Mutations in a minibinder modelled against a Streptomyces acyl carrier protein

A conserved serine, which in acyl carrier proteins bears the phosphopantetheine arm, is the most distinctive residue of the site examined here. The target was an acyl carrier protein from Streptomyces, possibly a single domain of a larger chain, and the binder was an 85-residue miniprotein. Nothing was measured in a laboratory: every structure and every effect came from computation.

Target sequence: MDETAGVTVAPADASGPAEADVVRTVVDALSSTLGVPGGVDAHDDFFELGGNSLLAAQTVALLRRRLGVKVTVRELFTARTAAALAALIGPRVLAARS

Starting design: SDEDDEEKEEEPEDVHDEYSTIREKAKDLKVKKRILKNLKKEYEEFKNSGDEKYEDLVEELEEIIELFEKIIAEEKEELKALAAQ

The first mutation was E to A at position 77, in the binder's second helix. The starting design could not be placed reliably on the target, so the glutamate had no assignable contacts. The predicted hold on the target was tighter, and this design became the running best. A77 made no consistent contact, so any benefit was probably indirect, perhaps through alanine's preference for helices.

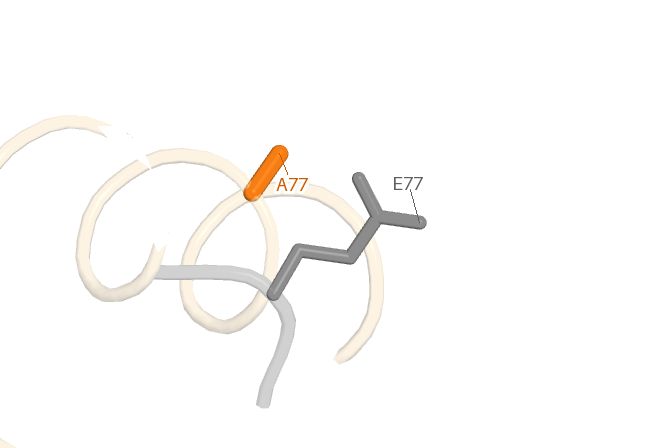
E to A at position 77, with no target residue near enough to draw; close-ups show old side chains in gray, new ones in orange and target residues in blue. The close-ups each come from a single predicted structure, whose polar contacts are dashed; the discussion ignores those that don't recur across predictions.

E to L at position 42 replaced a first-helix glutamate that lay against target N52 and S53 and hydrogen-bonded to S53, including its backbone. The change was predicted to hurt binding severely. No reliable pose remained, plausibly because leucine offers neither a charge nor hydrogen-bonding groups.

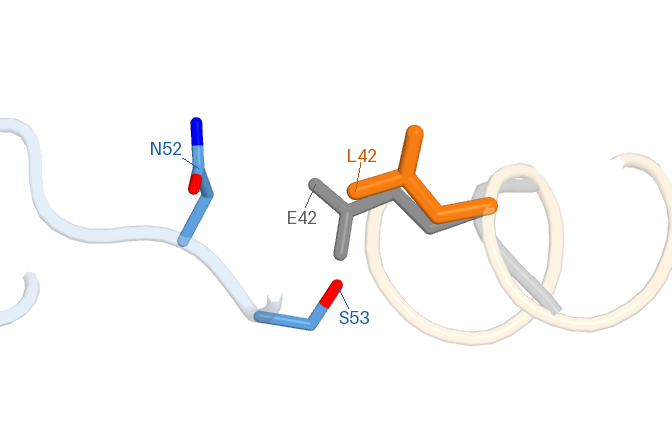
E to L at position 42, overlaid on the earlier pose, with target N52 and S53.

I to M at position 71 altered a second-helix residue with no regular target contact. Modelled binding was much stronger than that of the running best, and the mutation was carried forward. M71 made no regular contact either, and binder F46 lost its packing against target L54. The contacts did not explain the gain.

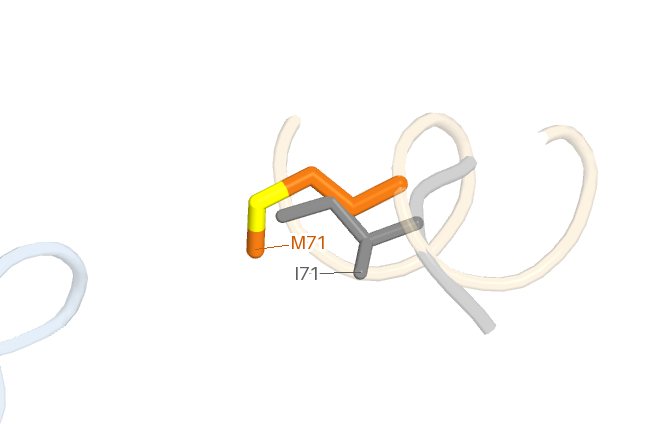
I to M at position 71, with no target residue near enough to draw.

I to E at position 64 removed a second-helix side chain that nestled against target V73, R74 and F77. This rendered the binder far less sticky in the prediction, with no dependable placement. Burying a carboxylate against valine and phenylalanine was probably too costly, even with an arginine nearby.

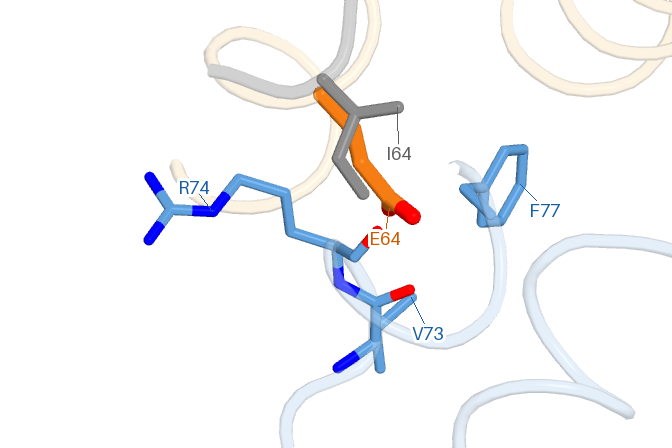
I to E at position 64, overlaid on the earlier pose, with target V73, R74 and F77.

Y to M at position 54 exchanged a second-helix tyrosine that only grazed target L54. The mutation was classed as reducing predicted affinity. Methionine grazed the same leucine, leaving the loss unexplained by the contacts.

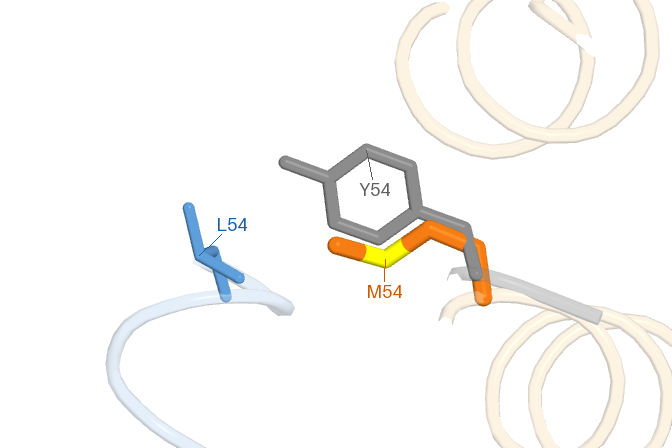
Y to M at position 54, with target L54.

F to V at position 68 shortened a second-helix residue that rested on target F77. The computed hold was much looser, and the binder had no trustworthy pose. Valine presumably could not reach far enough to replace the contact between the two aromatic residues.

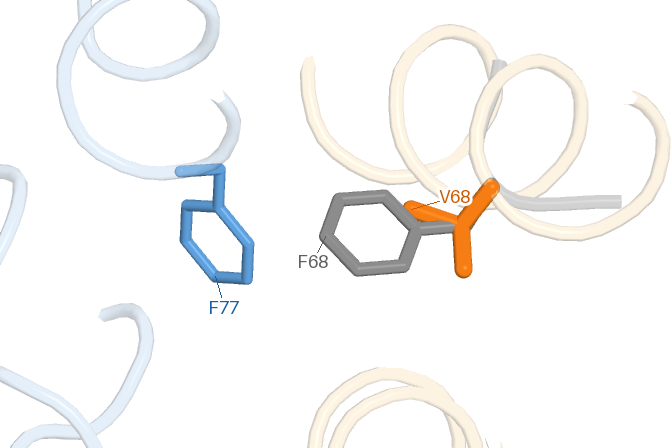
F to V at position 68, overlaid on the earlier pose, with target F77.

K to V at position 32 removed a first-helix positive charge lying close to target R80, which is also positive. The change was predicted to hurt binding greatly. V32 only brushed R80. Relief of the apparent repulsion was evidently not enough; valine's poor fit to helices may have mattered, but the contacts gave no clear cause.

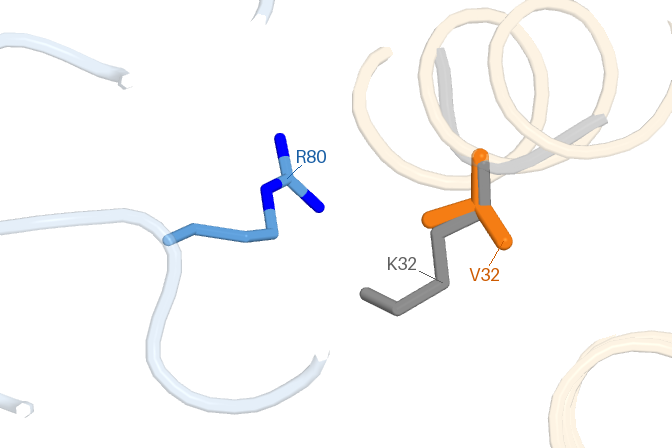
K to V at position 32, with target R80.

E to D at position 63 trimmed a second-helix glutamate in marginal contact with target R74. Predicted binding was stronger than that of the running best, and the mutation joined A77 and M71. D63 had no persistent target contact, but binder V31 now packed against target E48. A subtle adjustment in how the binder sat may have been responsible.

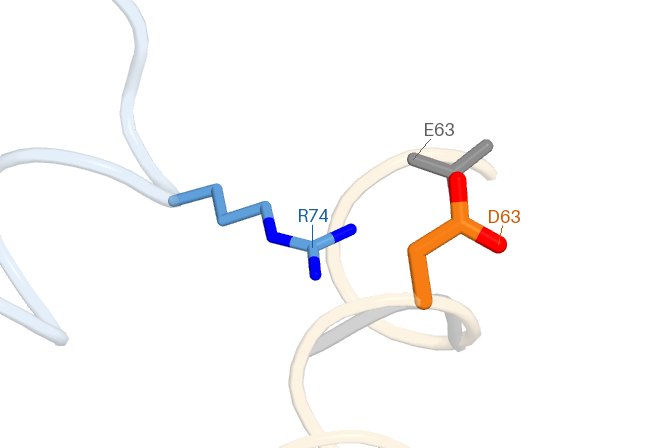
E to D at position 63, with target R74.

I to F at position 35 enlarged a first-helix residue lodged against target F47, F77 and R80. The modelled binder became far less sticky and could not be placed with confidence. The space among these residues probably suited isoleucine but was too confined for a rigid ring.

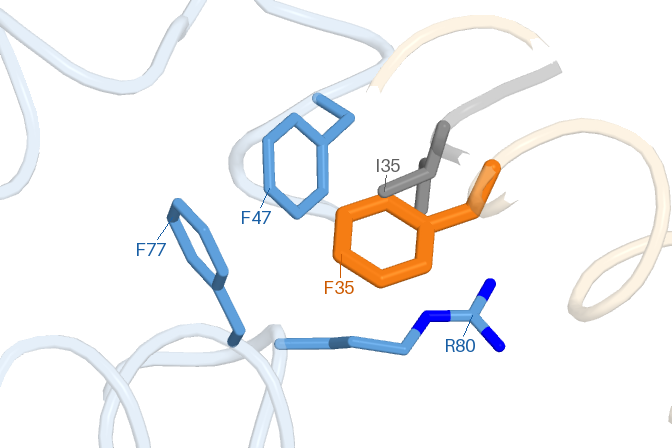
I to F at position 35, with target F47, F77 and R80.

L to Y at position 57 changed a second-helix leucine that sat against target A57. The mutation was classed as strongly reducing predicted affinity, and no reliable pose emerged. The longer, polar-tipped tyrosine may have crowded a close approach to the target helix.

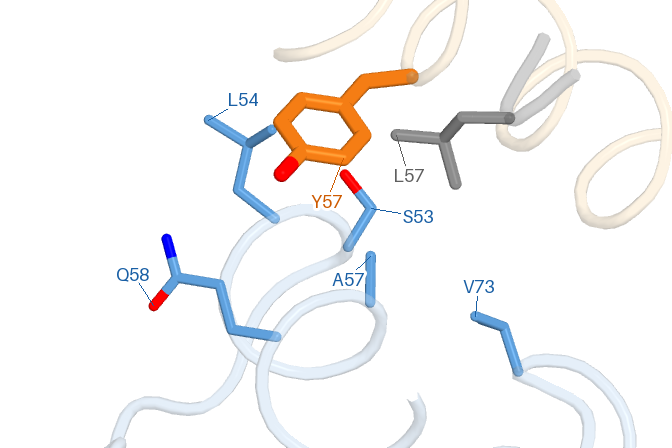
L to Y at position 57, with target S53, L54, A57, Q58 and V73.

E to Y at position 60 replaced a second-helix glutamate that packed against target V73 and hydrogen-bonded to its backbone. The predicted hold was far looser, with no well-defined complex. A carboxylate is well suited to an exposed backbone NH near the start of a helix, and tyrosine probably could not reproduce that geometry.

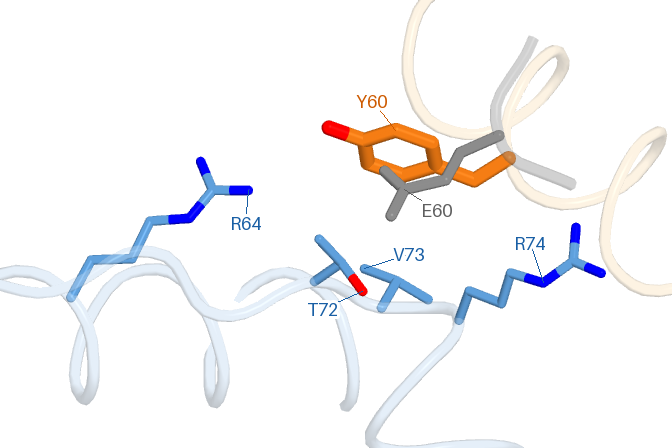
E to Y at position 60, with target R64, T72, V73 and R74.

L to V at position 57 put a smaller side chain in place of the leucine on target A57. The change was expected to hurt binding badly, and the pose became uncertain. Taken with the tyrosine result, this suggested a need for leucine's particular reach and shape.

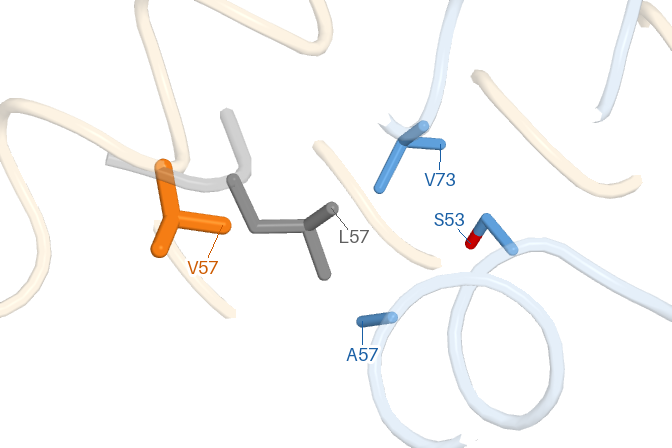
L to V at position 57, with target S53, A57 and V73.

E to K at position 60 reversed the charge of the residue bonded to the target's V73 backbone. Computed binding was much weaker than that of the running best. The binder shifted, and K60 merely skimmed target T72. Lysine cannot accept a hydrogen bond from a backbone NH, which likely removed an anchor.

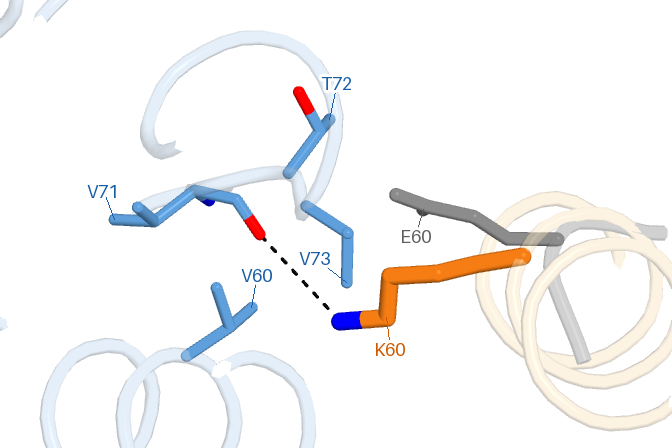
E to K at position 60, the old binder overlaid on the new pose, with target V60, V71, T72 and V73.

E to L at position 60 substituted a nonpolar side chain for the glutamate that both packed on and bonded to target V73. This made the binder far less sticky in the model, without a credible pose. Hydrophobic surface apparently could not stand in for the carboxylate, consistent with the tyrosine and lysine results.

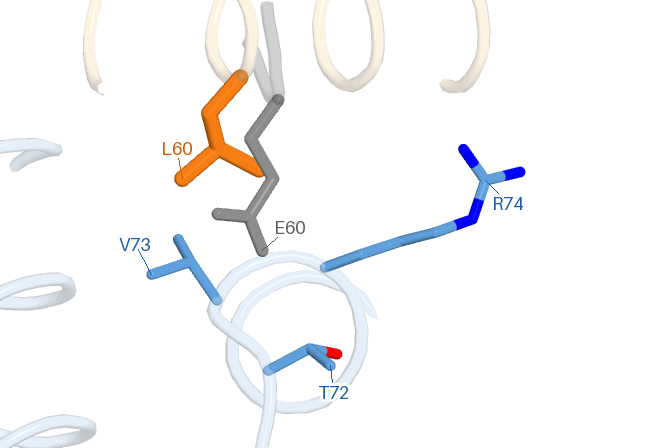
E to L at position 60, with target T72, V73 and R74.

L to K at position 39 placed a charge in the first helix where leucine had packed against target F77. The mutation was classed as sharply lowering predicted affinity, and no dependable placement was found. The lysine probably disrupted the hydrophobic cluster around that ring.

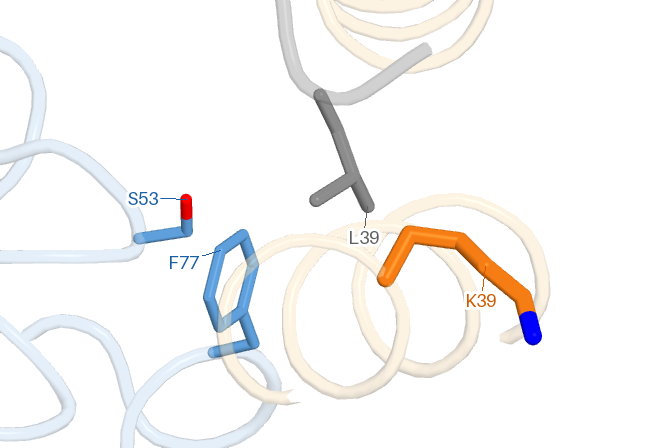
L to K at position 39, overlaid on the earlier pose, with target S53 and F77.

E to Q at position 42 neutralized the glutamate hydrogen-bonded to target S53 while preserving its size. The predicted hold was much looser. Yet Q42 kept the hydrogen bonds, including that to the backbone, and packed against N52 and S53, so lost contacts were not the explanation. Since leucine also fared poorly, the negative charge itself probably mattered, perhaps by complementing the partial positive charge at the start of the target helix.

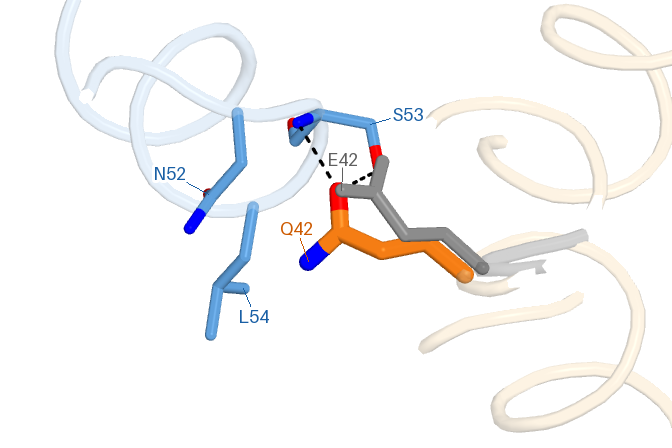
E to Q at position 42, with target N52, S53 and L54.

The best design overall combined E to A at position 77, I to M at position 71 and E to D at position 63. It had a confidently modelled interface and was predicted to bind far better than the start, although none of its three new residues made a consistent target contact.

Final design: SDEDDEEKEEEPEDVHDEYSTIREKAKDLKVKKRILKNLKKEYEEFKNSGDEKYEDLVEELEDIIELFEKMIAEEKAELKALAAQ

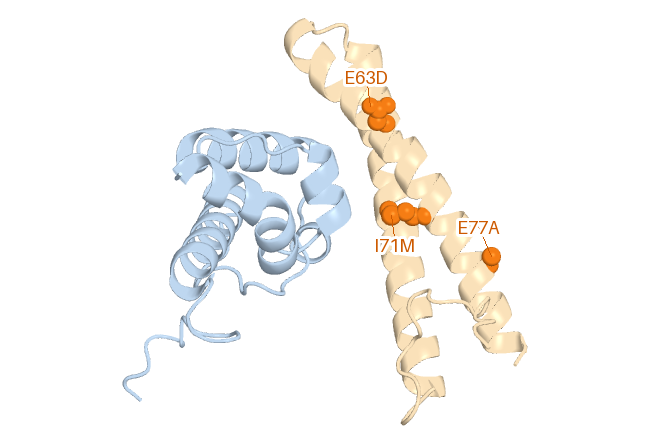
The final complex, with the target in pale blue, the binder in pale orange and side chains differing from the start as orange spheres.

The predictions favored a closely fitted hydrophobic surface around target F77 and its neighbors F47 and V73, supplied by binder I35, L39, I64 and F68, with L57 against target A57. They also favored two glutamates, binder E42 at target S53 and binder E60 at the backbone of target V73. In the final model, binder D28 formed a salt bridge with target R80, while binder V31, F46, L61 and L67 packed against target E48, L54, S53 and R74, respectively; none of these five positions was mutated, so their importance was untested.

The changes to avoid, according to the predictions, were charges at binder positions 39 and 64, a bulky ring at 35 or 57, a short valine at 57 or 68, and replacement of either anchoring glutamate, even by glutamine at 42. Binder K32 and Y54 were also preferred to the replacements tried, despite unpromising contacts. The models favored preserving the hydrophobic core and its two acidic anchors, with gains coming from second-helix positions that had little or no contact with the target.